User: The target is the crossover junction endodeoxyribonuclease RusA: MILELPYPPSVNTYWRANGKRRFISKEGVLFKTAVQAICFRDKVGSFGDARLSVNIYIHPRSRRIFDLDNCLKAILDALMSAGVYDDDSQIDMLSIARSTPKPGGSAVVTISEYGTKG

The starting binder is a nanobody, numbered sequentially along its chain: QVQLQESGGGLVQPGGSLRLSCAASGRSLDDYNMSWFRQAPGKEREFVATAVELYGKNFYADSVQGRFTVSRDNAKNTVYLQMNSLKPEDTAVYYCAIRDVNSRRGEYDYWGQGTQVTVSS

Here is the predicted structure of the unmutated complex.
Amino acid sequence: MILELPYPPSVNTYWRANGKRRFISKEGVLFKTAVQAICFRDKVGSFGDARLSVNIYIHPRSRRIFDLDNCLKAILDALMSAGVYDDDSQIDMLSIARSTPKPGGSAVVTISEYGTKG
Amino acid sequence: QVQLQESGGGLVQPGGSLRLSCAASGRSLDDYNMSWFRQAPGKEREFVATAVELYGKNFYADSVQGRFTVSRDNAKNTVYLQMNSLKPEDTAVYYCAIRDVNSRRGEYDYWGQGTQVTVSS
Repeated sequence: MILELPYPPSVNTYWRANGKRRFISKEGVLFKTAVQAICFRDKVGSFGDARLSVNIYIHPRSRRIFDLDNCLKAILDALMSAGVYDDDSQIDMLSIARSTPKPGGSAVVTISEYGTKG
Repeated sequence: QVQLQESGGGLVQPGGSLRLSCAASGRSLDDYNMSWFRQAPGKEREFVATAVELYGKNFYADSVQGRFTVSRDNAKNTVYLQMNSLKPEDTAVYYCAIRDVNSRRGEYDYWGQGTQVTVSS
């Protein structure tokens, strides 16, 4: 299964603090909502509790240097929230790579069942 | 608690237009995913559109892309569905639904009562 997502918010902007409590930011809400809408539009099913391989290519907005792992939390959280899988502990293989810049950026996610039949 | 009130449904000829409204009370729409769904008799409820403005885009089912436009007015806590070029296949009860950002997978927390749209000669 292949999904093209909007560019994810950074992990640094995904959460807001209110005193000691942490909750999702407005940008995080919009991202999760967009991912859910894409999954509904494309009739994306659930992998249920299967063991998964997840591969992510990030198309950055520009050639500016950024940390790849800053994008990861928002993507995995949004996919789980959209019901693509039940828990990120199902992911046995995870890769993330930088790709060519695109206007506005994007994230291309490929999800498949991971290798071993039980 | 959130309550949703749909309005604007009715009978219209093929090619006609309707504008549906969904007013929310009890909470602000700022923290919710709000979507339109529809259900024709004997069919499963299906996704129509999501009122999200991420990077200037909203999201639509393929069957309505280019004909329907979703918009929101956060000051009025209201979402709209402008339906143009209506077809008999668009005949359904239209529901608005919202989802808390912390909801479980694929579930909408609150649903309106629905408004009937009938497209018939």

Where do they meet?

Model: Mainly along the target helix bearing L30, T33, A34, Q36, A37 and F40. The binder's CDR2 covers one side and reaches the target loop at P6 and Y7, while CDR3 extends toward target residues S81 to G83. Binder framework residues F37 and F47 rest against target F40. Every structure and binding outcome here is a prediction from modeled complexes, with nothing measured.

User: What does T50Y in the binder's CDR2 do?

Model: It ranks far lower than the start. Binder T50 sits against target A37, and with tyrosine there is no reliable pose. The likely reason is that a large ring cannot fit so close to the helix.

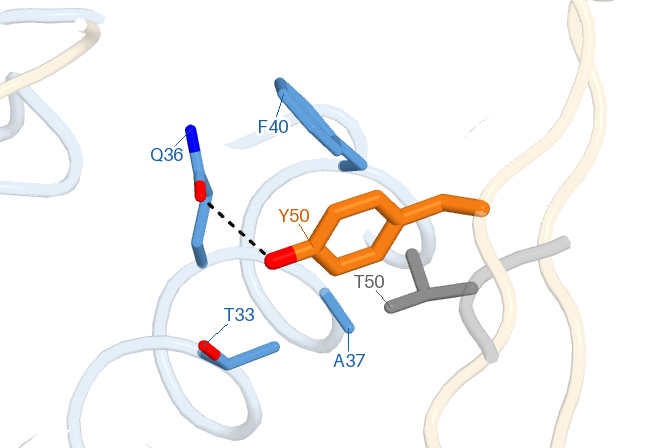
T50Y near target T33, Q36, A37 and F40, with the old side chain gray, the new one orange and target residues blue. Throughout, dashed lines are the polar contacts of just the one model drawn; the text goes by what most predictions agree on, which may be fewer bonds.

User: And R105F, in CDR3?

Model: The candidate ranks about level with the start, which remains the running best. Binder R105 lies against target A82 and G83 and hydrogen-bonds to the G83 backbone. Phenylalanine contacts target S81 instead, so the arginine's interactions appear replaceable.

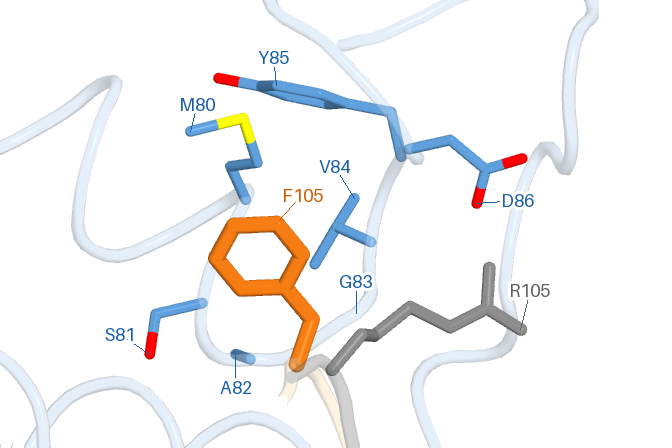
R105F beside the target stretch from M80 to D86.

User: How does K57Y+R99G fare?

Model: It is a poorer predicted binder and is set aside. Binder K57, in CDR2, has no persistent target contact, whereas R99, in CDR3, lies along target Q36 and hydrogen-bonds to Q36 and S81. The candidate has no dependable pose. Removing the side chain at 99 could leave a gap, but the effects of these mutations cannot be separated.

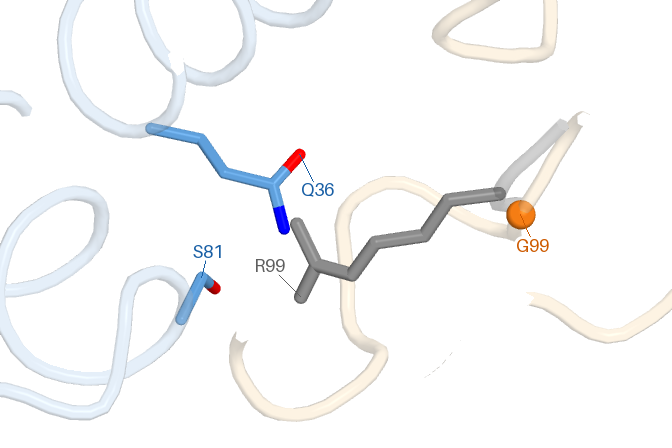
R99G with target Q36 and S81.

User: What about F59Y, in CDR2?

Model: This mutation is computed to be favorable and gives a new running best. Tyrosine covers target A34, A37 and I38 just as phenylalanine does, while binder T50 loses its contact with A37. The ring keeps its nonpolar seat, but the contacts do not explain the gain.

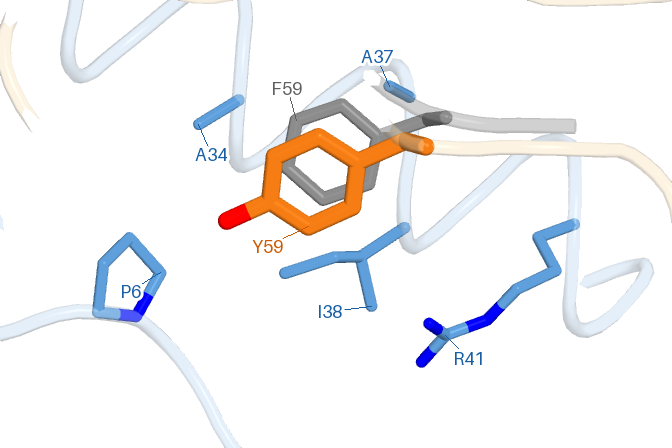
F59Y among target P6, A34, A37, I38 and R41.

User: What happens when V52I+V101L is added to that?

Model: The ranking is essentially unchanged, and neither mutation is kept. In CDR2, I52 touches the same target L30, T33 and A34 as valine. In CDR3, V101 contacts target I24 and V29 and makes a backbone hydrogen bond to K32, whereas leucine meets K26, V29 and L30.

The pose also moves. Binder D31 gains a salt bridge to target K26, binder R99 trades its bonds to target S81 for contacts with V29 and the K32 backbone, and binder Y55 loses its bond to the target Y7 backbone. Gains and losses may cancel.

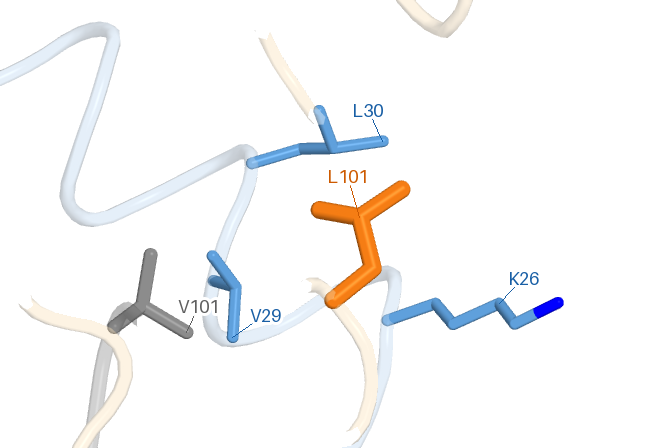
V101L near target K26, V29 and L30, with the old binder laid onto the new pose.

User: How does Y59K compare with the running best?

Model: It is a much poorer predicted binder, so Y59 stays. The ring's contacts with target A34, A37 and I38 give way to an uncertain pose. A flexible, charged lysine is probably a bad substitute for a flat ring on this nonpolar patch.

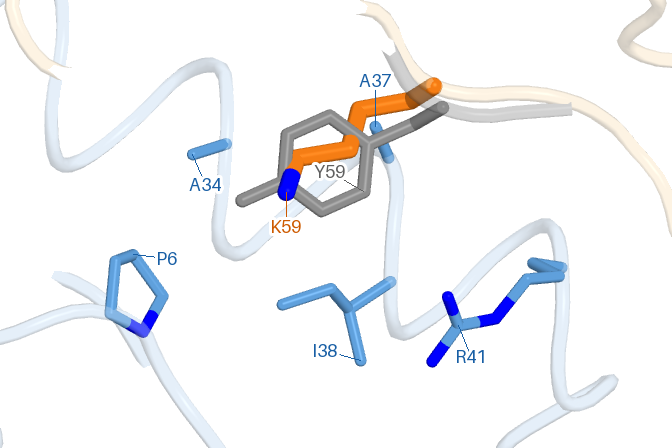
Y59K near target A34, A37, I38 and R41, with the variant laid onto the earlier design's pose.

User: And Y55V, also in CDR2?

Model: That ranks lower and is dropped. Binder Y55 rests on target P6 and hydrogen-bonds to the Y7 backbone, while valine only grazes P6. Aromatic rings pair well with proline, and valine seems too short to provide either that packing or the bond.

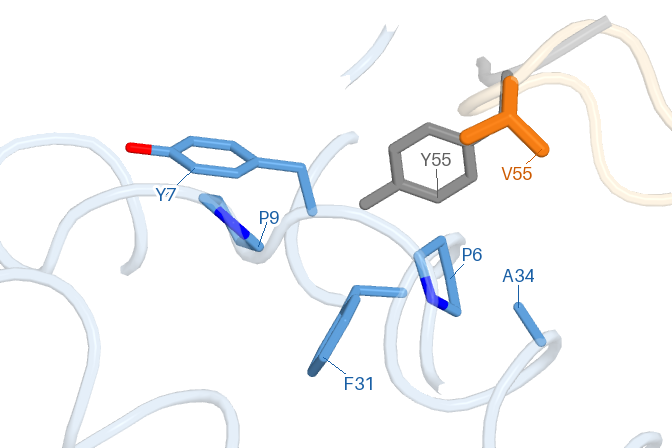
Y55V beside target P6, Y7, P9, F31 and A34.

User: What does R104Y do in CDR3?

Model: The candidate ranks higher and becomes the running best. Binder R104 only brushes target S81, but tyrosine settles against D77, M80 and S81 and hydrogen-bonds to D77. Elsewhere, binder N33 gains a bond to target Q36, and binder F47 a contact with target R41. A rigid ring with a polar tip plausibly suits this mix of methionine and polar side chains.

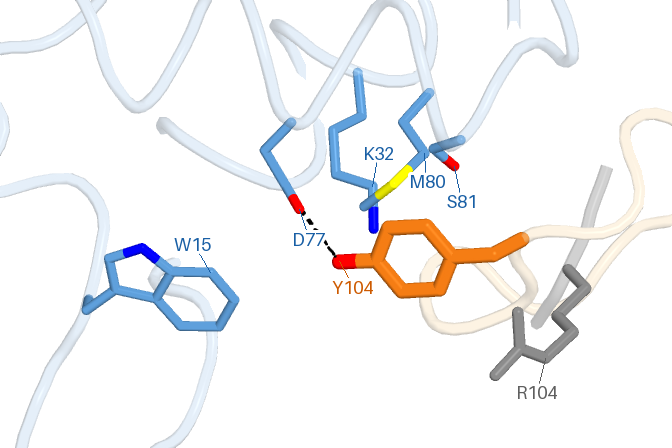
R104Y with target W15, K32, D77, M80 and S81.

User: What about T50R+L54H, both in CDR2?

Model: The pair is computed to be strongly unfavorable and is not kept. Binder T50 contacts target A37, and binder L54 nestles among target P6, L30 and F31. With both replaced, no trustworthy pose emerges. Arginine may crowd position 50, as tyrosine seems to, and histidine may be too polar for the leucine's surroundings. Either could be responsible.

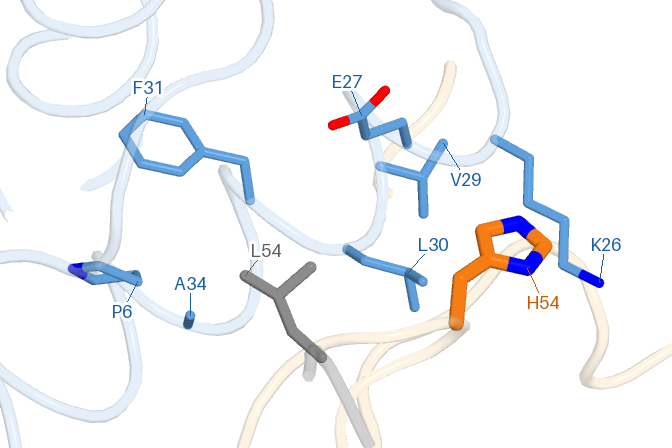
L54H near target P6, L30, F31 and A34, with the variant laid onto the earlier design's pose.

User: How does Y59N+S103I fare?

Model: It ranks far below the running best, which stands. Binder Y59 covers target A34, A37 and I38, and the backbone of S103, in CDR3, bonds to target S81. The candidate's placement is uncertain. Losing the ring at 59 would fit the lysine result, though S103I may contribute too.

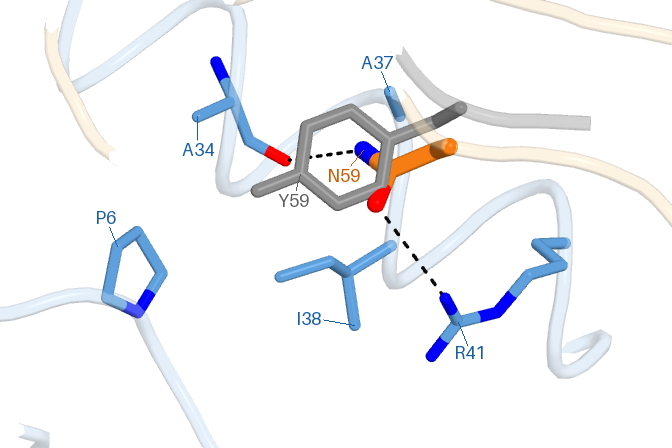
Y59N among target P6, A34, A37, I38 and R41.

User: And Y104L?

Model: Leucine makes a poorer predicted binder, so Y104 is retained. The tyrosine's contacts with target D77, M80 and S81 disappear, replaced by a backbone hydrogen bond to K32. The pose shifts, binder N33 loses its bond to target Q36, and binder R99 loses its packing on Q36 and its bond to the S81 backbone. Hydrophobicity alone is apparently not enough at 104.

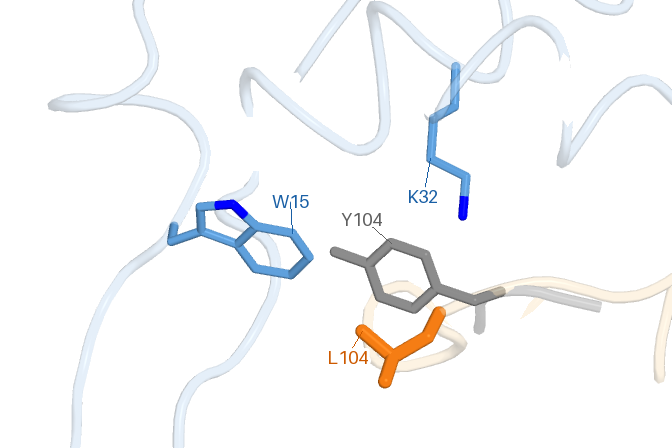
Y104L near target W15 and K32, with the old binder laid onto the new pose.

User: What comes of N33S+R99W?

Model: Together they are computed to be favorable, and both enter the running best. In CDR1, serine preserves the asparagine's contact with target T33 and its bond to Q36. At 99, tryptophan gives up the arginine's hydrogen bonds and lies against target K32, Q36 and S81.

Binder V101 gains packing on target K32 and a backbone bond to S81, as binder S103 loses its own bond to S81. Binder Y55 also reaches target R61. Filling the space at 99 may matter more than hydrogen bonding, but neither mutation can be credited alone.

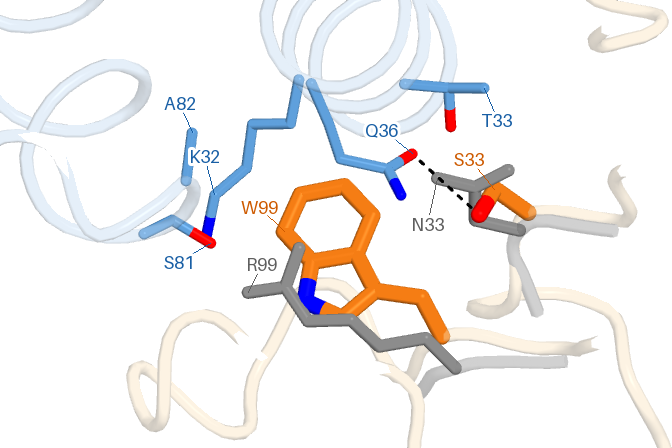
R99W and N33S with target K32, T33, Q36, S81 and A82.

User: What does D31N do in CDR1?

Model: The ranking hardly moves, and the mutation is not adopted here. Binder D31 skims target R16 and V29, and asparagine skims I24 and V29. At such a loose edge, the charge seems to matter little.

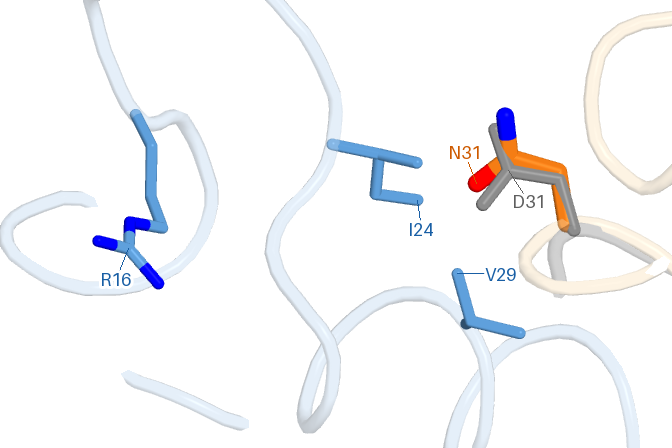
D31N near target R16, I24 and V29.

User: And S33Y?

Model: It is computed to be unfavorable, so S33 stays. Tyrosine keeps the contact with target T33, adds V29 and L30, and bonds to K26 in place of Q36. However, binder V101 loses its packing on target K32 and its bond to S81, and binder Y55 loses target R61. The bulky ring may gain its contacts by unsettling others.

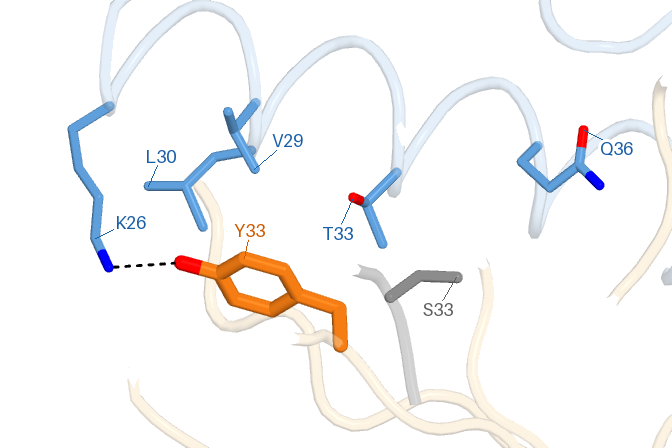
S33Y with target K26, V29, L30, T33 and Q36.

User: What about S28T, also in CDR1?

Model: It is computed to be roughly neutral and is left out. Neither serine nor threonine holds a lasting contact with the target, so the extra methyl group presumably has nothing to act on.

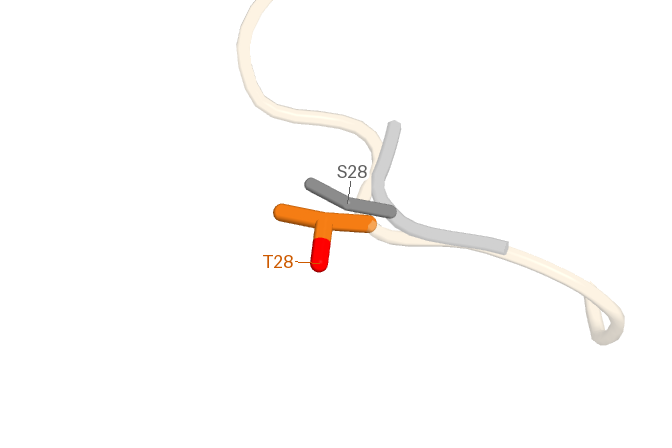
S28T, with no target residue close enough to draw.

User: How does D31N+G106R compare?

Model: This candidate is a better predicted binder and takes over as the running best. Binder N31 again only skims target I24 and V29. In CDR3, G106 lightly touches target F40 and S81 to G83, whereas arginine lies against F40 and hydrogen-bonds to the backbones of V44, A82 and G83. Binder S33 loses its bond to target Q36, while binder F47 and Y55 lose packing on target A37 and R61, respectively.

Since D31N alone changes little on the same background, the gain probably comes from G106R. Arginine's long stem can pack on a ring while its tip donates hydrogen bonds to backbone carbonyls.

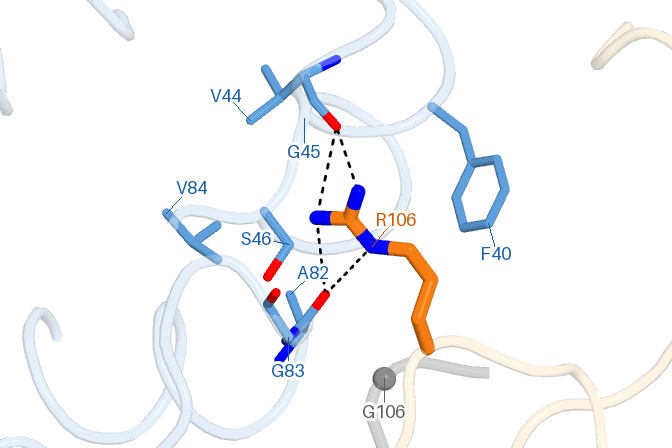
G106R with target F40, V44, G45, S46, A82, G83 and V84.

User: Which design is best overall?

Model: The one carrying D31N+N33S+F59Y+R99W+R104Y+G106R. It is a far better predicted binder than the start, and its interface is modeled with confidence.

Its sequence is: QVQLQESGGGLVQPGGSLRLSCAASGRSLDNYSMSWFRQAPGKEREFVATAVELYGKNYYADSVQGRFTVSRDNAKNTVYLQMNSLKPEDTAVYYCAIWDVNSYRREYDYWGQGTQVTVSS

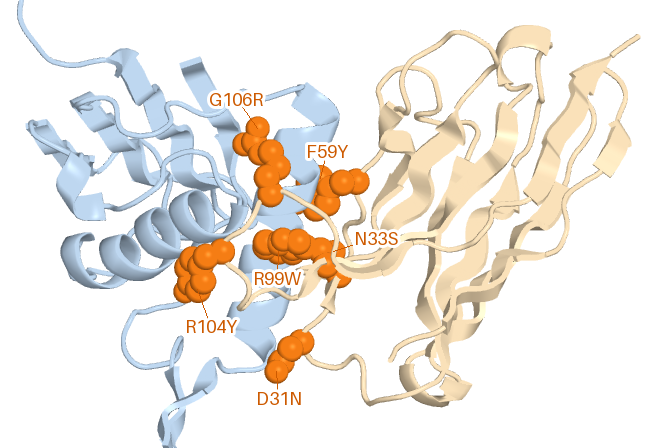
The whole final complex, with the target pale blue, the binder pale orange and side chains that differ from the start as orange spheres.

User: What does this target want from a binder?

Model: The predictions favor nonpolar coverage of the target helix, with hydrogen bonds around it. In the binder's CDR2, that means tyrosine at 59 over target A34, A37 and I38, and tyrosine at 55 against target P6 and Y7. Binder L54 sits among target P6, L30 and F31, while F37, F47 and Y108 surround target F40.

In CDR3, they favor tyrosine at 104 reaching target D77 and M80, and arginine at 106 reaching the backbone at V44, A82 and G83. Tryptophan at 99, against target Q36 and S81, is favored in combination with serine at 33.

They disfavor bulky residues at binder positions 33 and 50, and replacing the tyrosine at 55, 59 or 104 with the nonaromatic residues tried. The single changes at 28, 31 and 105 make little predicted difference.